Exploring an antibody interface with a Micromonospora TIR domain protein

The starting design is an antibody Fv, with heavy (HC) and light (LC) variable domains, modelled against a TIR domain-containing protein from Micromonospora.

Target, possibly a single domain of that protein: MNAFVSYSRRDNPLGRLAEIEALLSRIDTIYIDDLHHPLDVDRHVAVIAALDAADAFIAVASPHYPQTPWTRYEVKEAARRGLPLLLLTETDAIRSARYDELLPSCDRDSLTPQATIATA

Starting Fv: VH: QVQLVQSGAEVKKPGASVKVSCKASGYTFPNNLMHWVRQAPGQGLEWMGYININVDITEYNQKFKDRVTMTRDTSTSTVYMELSSLRSEDTAVYYCARPGSLSRTIKYWGQGTLVTVSS VL: DVVMTQSPLSLPVTLGQPASISCRSSQSLVDVFGTNNLHWFQQRPGQSPRRLIYKVSNRSSGVPDRFSGSGSGTDFTLKISRVEAEDVGVYYCSQRLNQKYTFGGGTKVEIK

Predicted complex (target, then binder):
Amino acid sequence: MNAFVSYSRRDNPLGRLAEIEALLSRIDTIYIDDLHHPLDVDRHVAVIAALDAADAFIAVASPHYPQTPWTRYEVKEAARRGLPLLLLTETDAIRSARYDELLPSCDRDSLTPQATIATA
Amino acid sequence: QVQLVQSGAEVKKPGASVKVSCKASGYTFPNNLMHWVRQAPGQGLEWMGYININVDITEYNQKFKDRVTMTRDTSTSTVYMELSSLRSEDTAVYYCARPGSLSRTIKYWGQGTLVTVSS
Amino acid sequence: DVVMTQSPLSLPVTLGQPASISCRSSQSLVDVFGTNNLHWFQQRPGQSPRRLIYKVSNRSSGVPDRFSGSGSGTDFTLKISRVEAEDVGVYYCSQRLNQKYTFGGGTKVEIK
């Protein structure tokens, strides 16, 4: 299983991301952008490529997740792609989750494709 | 145990439409893609597209984009594929197919629905 | 789009002998995770397809170990070490690199 890991940078400094990588060690390969992004690739392009290739989406629960435009974008694009959702809870447990746990019902109506953002 | 049960065989005339159903059961995980794949007699597999059941988003093979519509009924765990403006070349077995848990690779296949288009 | 080319299209095999099926893609199937997104499906006569091997070499549940997959990039191989009567059918390679499936033309395995 290859997984895309989505998180708030505000809540997750590099030391915490290394711990998260260790907690997810049973997963074949994970993509944590601040640890794994390819050199000299536009961040938006890299994130879309990783979402297109992933088998699952892992959301790291934290106080500011998914409050930023960037993390909301990741959640919406993962939901649009039908990626299975796993939640890494604030107590470091992993469980299945539904996207409506991350996005209020009003935001779910905005999950229609956003092609113009994907090209930027 | 995931099971995909499709509607029965259909015979249609050229220019008509067909709507094939696929009812899913045994699904407890939120993987919500359903693919449709067809196979003409004596020929290979041809991907038609998928529907994301959870958010009602579709992705179609460009070949079928103007003639195919995929829909869902979440209350009955059923997806539908409708193909319009039927031609004799659309004679095929139509399969619904679904990824496994924590995967986007097709694993489970319906039994297939034969659609015959004849004058 | 990605074109999948299989060879041979027809493969008559003596029972108990090995069989090898080749699949070539028009572009690399390696994704950003370093995974080759090449899959194999088996369709026995009169049956729905079933997933045989996913991501090059991973056998699906219930698939005998006489089936193996190998390859990388654009060139992939399915091997059956000792063909049995139940292995008769059509074998398809497939890719999902761009969220769209494309299938090879199929290889029909028959007993001589």

Numbering runs sequentially along each chain, and residues without HC or LC belong to the target. The light chain lies across the helix carrying Ala49 to Ala53 and the strands beside it. The heavy chain meets the helix ending at Arg81 and the loop that follows, and both chains reach Asp55.

All structures and effects here come from comparing computed models, with nothing measured. Each step is judged against the reference, the best design up to that point.

1. Is predicted binding up, down or flat after changing HC phenylalanine 29 to alanine? Down. In the reference this CDR-H1 ring rests against Ser96, whereas the alanine variant cannot be placed confidently on the target. Removing the ring may cost both that contact and support for the loop.

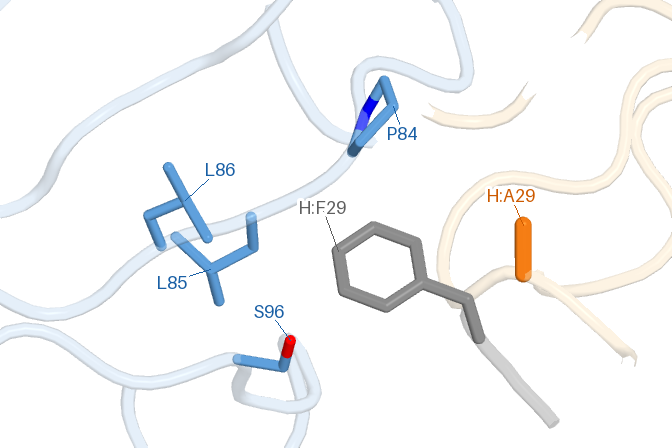
HC phenylalanine 29 to alanine, overlaid on the reference pose near Leu86 and Ser96, with the old side chain gray, the new one orange and target residues blue. Throughout, dashed lines are the polar contacts of just the one model drawn; the text counts only contacts that most of the models share.

2. Is the effect of HC asparagine 31 to tyrosine on predicted affinity positive, negative or null? Strongly negative. The asparagine, also in CDR-H1, has no steady target contact, and the variant has no reliable docking position. Perhaps the ring needs too much room, but the contacts do not explain the loss.

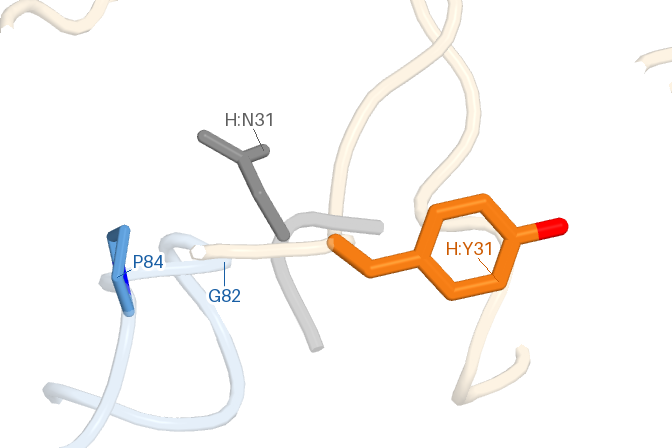
HC asparagine 31 to tyrosine, overlaid on the reference pose near Gly82 and Pro84.

3. Are HC phenylalanine 29 to isoleucine, HC leucine 33 to methionine and HC arginine 104 to phenylalanine tolerated together? No, predicted affinity falls sharply, and the complex becomes uncertain. The first two originally touch Ser96 and Gly82. HC Arg104, in CDR-H3, hydrogen-bonds to the backbone of Leu51, Asp52 and Ala54, which a phenyl ring cannot do. Any of the three could be responsible.

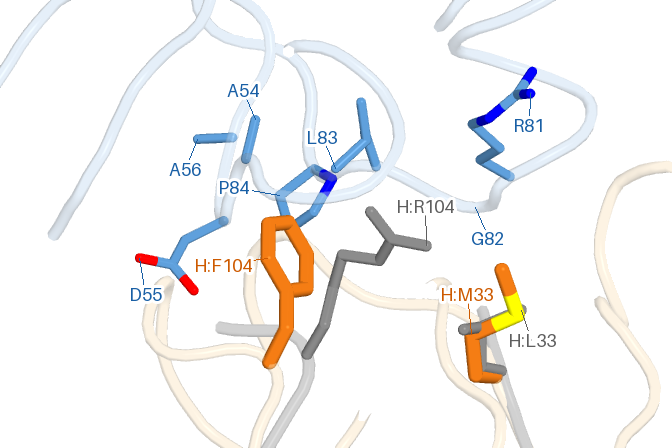
HC arginine 104 to phenylalanine and HC leucine 33 to methionine, overlaid on the reference pose near Asp55, Gly82 and Leu83.

4. Does modelled binding go up, down or stay flat with LC phenylalanine 33 to isoleucine? Far down. This CDR-L1 ring nestles between strand residues Asn2, Ala3, Thr29, Ile30 and Tyr31 on one side and Ala50, Ala53 and Ala54 on the other. Isoleucine yields no trustworthy pose, probably because a short, branched chain cannot span that pocket.

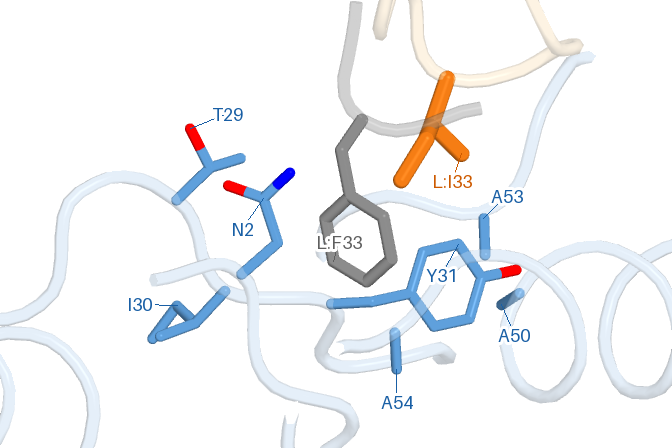
LC phenylalanine 33 to isoleucine, overlaid on the reference pose near Asn2, Tyr31 and Ala50.

5. Is the predicted effect of LC lysine 55 to histidine positive, negative or null? Negative. The lysine reaches from CDR-L2 to form a salt bridge with Asp55, while the variant's placement is doubtful. Histidine is shorter and mostly uncharged at neutral pH, so it is likely a poorer partner for the carboxylate.

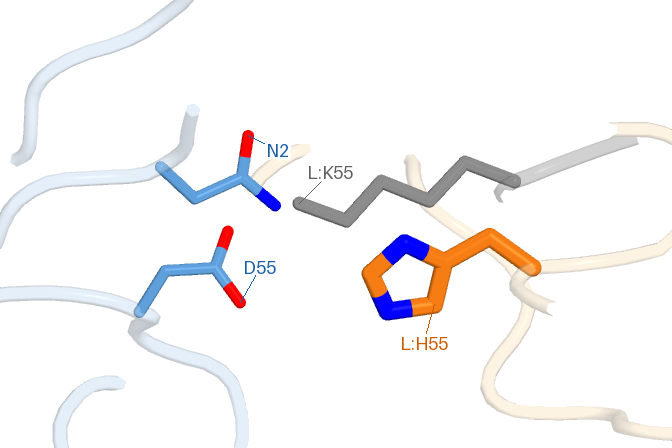
LC lysine 55 to histidine beside Asn2 and Asp55.

6. Can the design take HC asparagine 52 to serine, HC serine 103 to asparagine and LC glutamine 99 to lysine without losing predicted affinity? No, it loses a great deal. Originally HC Asn52 hydrogen-bonds to the Ala79 backbone, HC Ser103 grazes Asp55 and Pro84, and LC Gln99 leans on Arg81. A lysine might repel that arginine, but with three replacements and no dependable pose, the cause stays open.

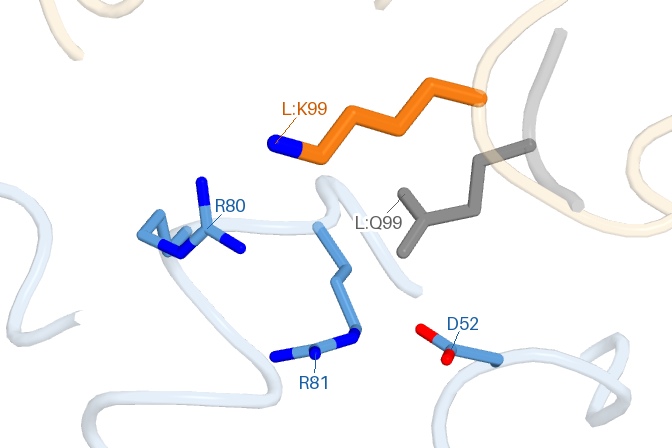
LC glutamine 99 to lysine, overlaid on the reference pose near Asp52, Arg80 and Arg81.

7. Up, down or flat: where does predicted binding go with HC leucine 102 to proline? Steeply down. The leucine sits against Met1 and Leu86, and the proline variant finds no convincing position. Proline restricts the backbone and removes its amide hydrogen, so it may distort CDR-H3.

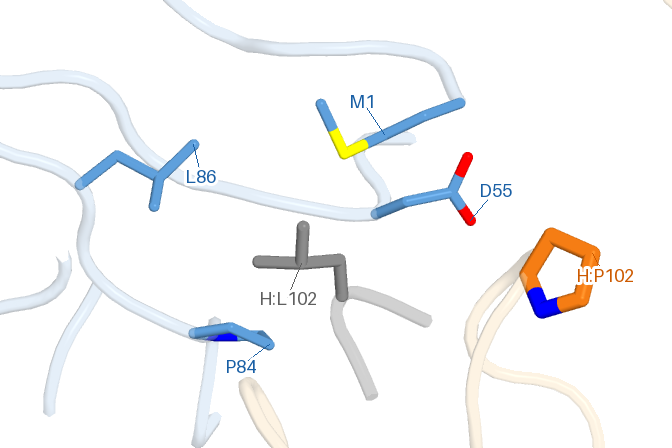
HC leucine 102 to proline, overlaid on the reference pose near Met1, Pro84 and Leu86.

8. Is the effect of LC phenylalanine 33 to tyrosine on computed affinity positive, negative or null? Positive. The ring keeps all its neighbors and gains a hydrogen bond to the Ala50 backbone. The added hydroxyl seems to anchor a ring that already fits, although HC Leu102 loses touch with Met1. This design becomes the reference.

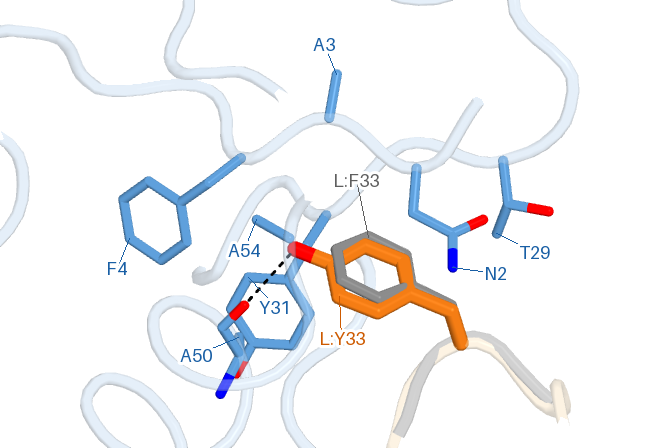
LC phenylalanine 33 to tyrosine among Asn2, Thr29, Tyr31 and Ala50.

9. Is HC isoleucine 57 to glutamate tolerated? No, predicted affinity drops. The CDR-H2 isoleucine lies against Arg80; glutamate keeps that contact and adds a salt bridge, while the pose shifts. The contacts alone would suggest a gain, but an exposed ion pair may not repay the cost of shedding water.

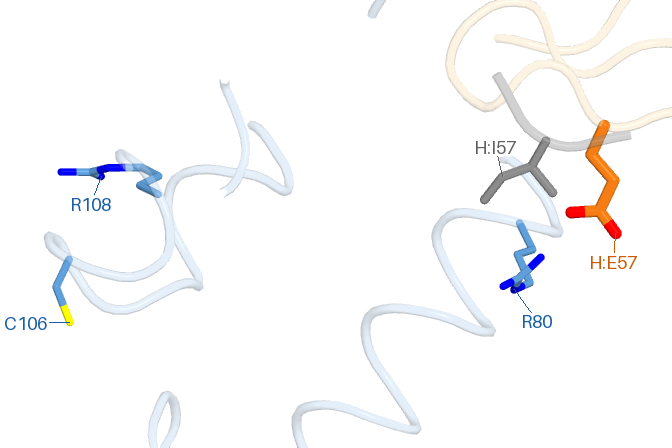
HC isoleucine 57 to glutamate near Arg80 and Arg108.

10. Is expected binding up, down or flat after HC valine 55 to leucine? About flat. In the current reference this CDR-H2 valine has no steady contact. Leucine reaches Ala79 and Leu111, the pose moves, and LC Asn98 picks up Asp52 and Arg81. The extra contacts bring no clear benefit, so the reference stays.

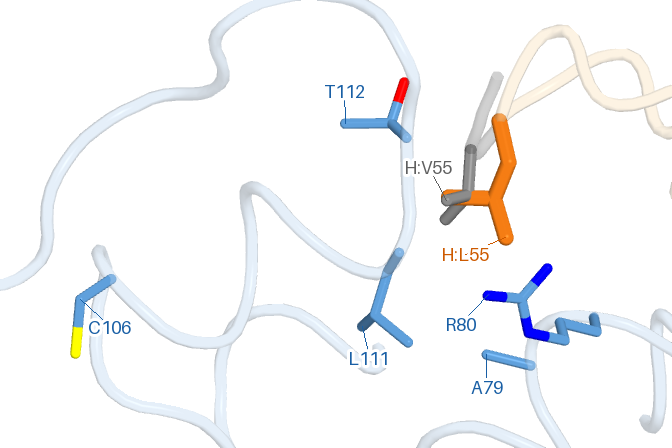
HC valine 55 to leucine near Ala79 and Leu111.

11. Is the joint effect of HC isoleucine 57 to glutamate, HC arginine 104 to methionine and LC valine 56 to alanine on predicted affinity positive, negative or null? Positive. HC Met104 gives up the arginine's hydrogen bonds to the target backbone, lies along Asp55, Gly82 and Leu83, and bonds to Asp55 through its own backbone. HC Glu57 only brushes Arg80, and LC position 56 has no steady contact either way. As the pose shifts, HC Leu102 gains Met1 and Leu86, and LC Asp31 hydrogen-bonds to Asn2. A flexible, nonpolar methionine plausibly suits this loop, but its contribution is not isolated. All three replacements enter the reference.

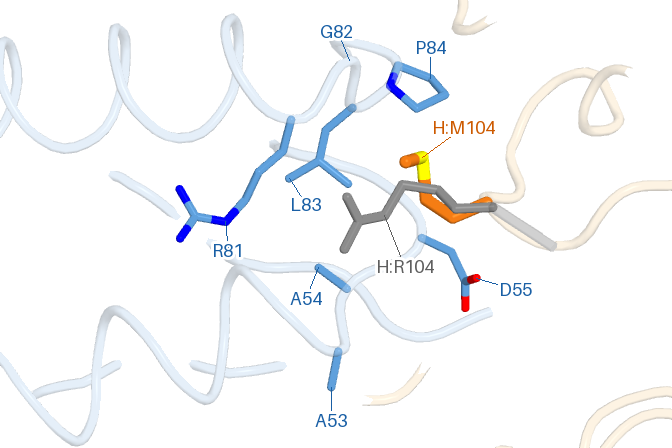
HC arginine 104 to methionine near Asp55, Gly82 and Leu83.

12. Is LC asparagine 98 to arginine tolerated? Yes, and predicted affinity even improves. The CDR-L3 asparagine has no steady partner, whereas the longer arginine settles against Asp52. Positive charge near that acid may help, though no salt bridge is modelled. The replacement is carried forward.

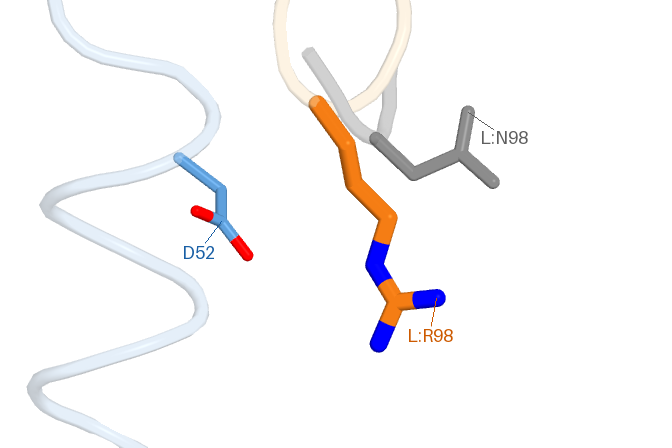
LC asparagine 98 to arginine beside Asp52.

13. Is modelled binding up, down or flat with HC asparagine 52 to tyrosine? Down, by a wide margin. The CDR-H2 asparagine hydrogen-bonds to the backbone of Ala79 and Arg80. Tyrosine trades those bonds for contact with Gly82, and HC Leu102 loses Met1 and Leu86. A compact amide appears better suited to the exposed backbone at this helix end.

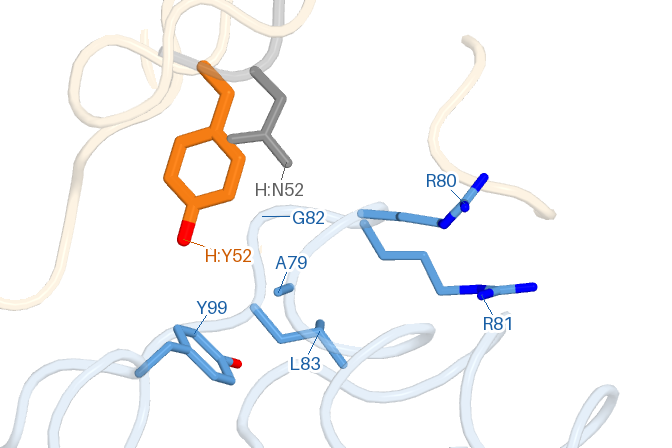
HC asparagine 52 to tyrosine near Ala79, Arg80 and Gly82.

14. Taken together, do HC methionine 104 to arginine, LC tyrosine 33 to phenylalanine and LC glutamine 99 to glycine have a positive, negative or null predicted effect? Heavily negative. The arginine recovers bonds to the target backbone, but the phenylalanine loses the bond to Ala50. Glycine gives up both Arg81 and a hydrogen bond to the Asp52 backbone. The pose shifts, separating HC Leu102 from Leu86 and breaking the bond between LC Asp31 and Asn2. Step 8 suggests the missing hydroxyl explains part of the loss.

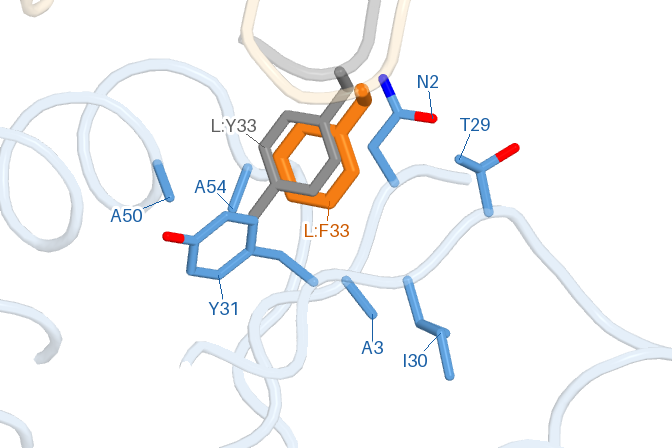
LC tyrosine 33 to phenylalanine near Asn2, Tyr31 and Ala50.

15. Is HC leucine 102 to serine tolerated? Yes, with predicted affinity about unchanged. Serine abandons Leu86 and only skims Met1 and Asp55, while HC Met104 loses Gly82. The leucine's packing thus seems dispensable here, which suggests that proline's problem in step 7 is backbone shape. The reference keeps leucine.

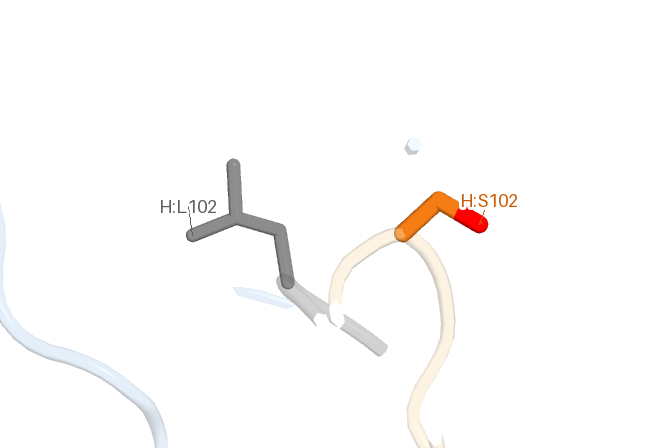
HC leucine 102 to serine, with the earlier binder overlaid on the new pose and no target residue close enough to draw.

16. Is predicted binding up, down or flat after HC proline 30 to phenylalanine, HC asparagine 54 to tyrosine and HC valine 55 to isoleucine? Roughly flat. HC position 30 loses its faint touch on Pro84, the new tyrosine finds the target's Tyr99, and HC position 55 moves from Ala79 to Arg80. The shifted pose also brings HC Ile53 and HC Ser77 against Ile117. Again, more contact at this edge brings no clear gain, and the reference stands.

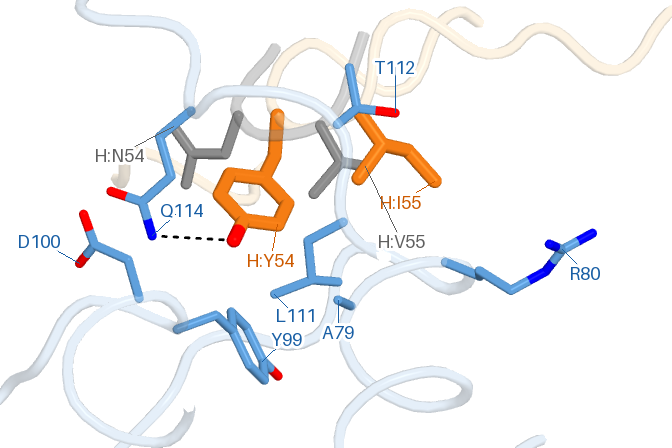
HC asparagine 54 to tyrosine and HC valine 55 to isoleucine near Ala79, Arg80 and Tyr99.

17. Is the combined effect of HC asparagine 52 to isoleucine, LC aspartate 31 to glutamate and LC tyrosine 33 to leucine on predicted affinity positive, negative or null? Sharply negative. Isoleucine touches Arg80, Arg81 and Gly82 but loses the backbone hydrogen bonds. Glutamate keeps Ala53 but drops the bond to Asn2, and leucine reaches only Thr29 and Tyr31. The pose moves, costing HC Leu33 its Gly82 contact and LC Gln99 its Arg81 contact. The result echoes steps 4 and 13, though the blame cannot be divided.

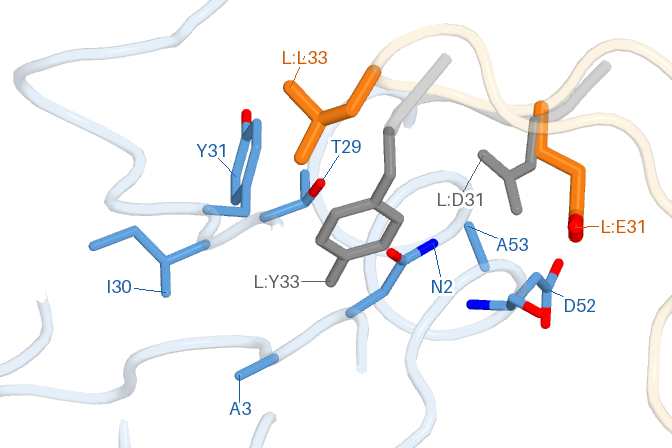
LC tyrosine 33 to leucine and LC aspartate 31 to glutamate near Asn2, Thr29, Tyr31 and Ala53.

The best design overall comes from step 12 and carries HC Glu57, HC Met104, LC Tyr33, LC Ala56 and LC Arg98. It has a confidently modelled interface and is predicted to bind far better than the start.

Final Fv: VH: QVQLVQSGAEVKKPGASVKVSCKASGYTFPNNLMHWVRQAPGQGLEWMGYININVDETEYNQKFKDRVTMTRDTSTSTVYMELSSLRSEDTAVYYCARPGSLSMTIKYWGQGTLVTVSS VL: DVVMTQSPLSLPVTLGQPASISCRSSQSLVDVYGTNNLHWFQQRPGQSPRRLIYKASNRSSGVPDRFSGSGSGTDFTLKISRVEAEDVGVYYCSQRLRQKYTFGGGTKVEIK

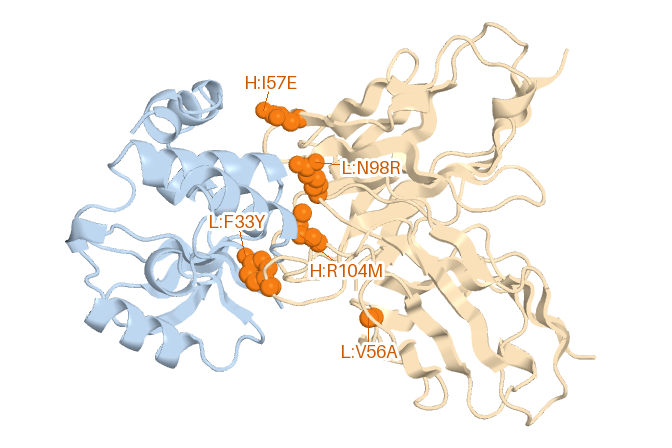
The final complex, with the target pale blue, the binder pale orange and side chains that differ from the start as orange spheres.

For this target, the predictions favor an aromatic ring at LC 33, preferably tyrosine, to fill the pocket between strands and helix and bond to Ala50. They also favor a small amide at HC 52 for the backbone of Ala79 and Arg80, and positive side chains facing the acids: LC Lys55 at Asp55, where LC Arg96 also pairs, and LC Arg98 near Asp52.

HC Met104 along the Gly82 loop, LC Asp31 at Asn2 and LC Gln99 at Asp52 and Arg81 complete the main contacts, though none is varied alone. HC Glu57 forms a salt bridge with Arg80 in the final model, but is unfavorable as a lone replacement.

The models argue against aliphatic residues at LC 33, tyrosine at HC 31 or HC 52, alanine at HC 29 and proline at HC 102. Extra bulk around HC 54 and HC 55 adds contacts with little change in predicted binding.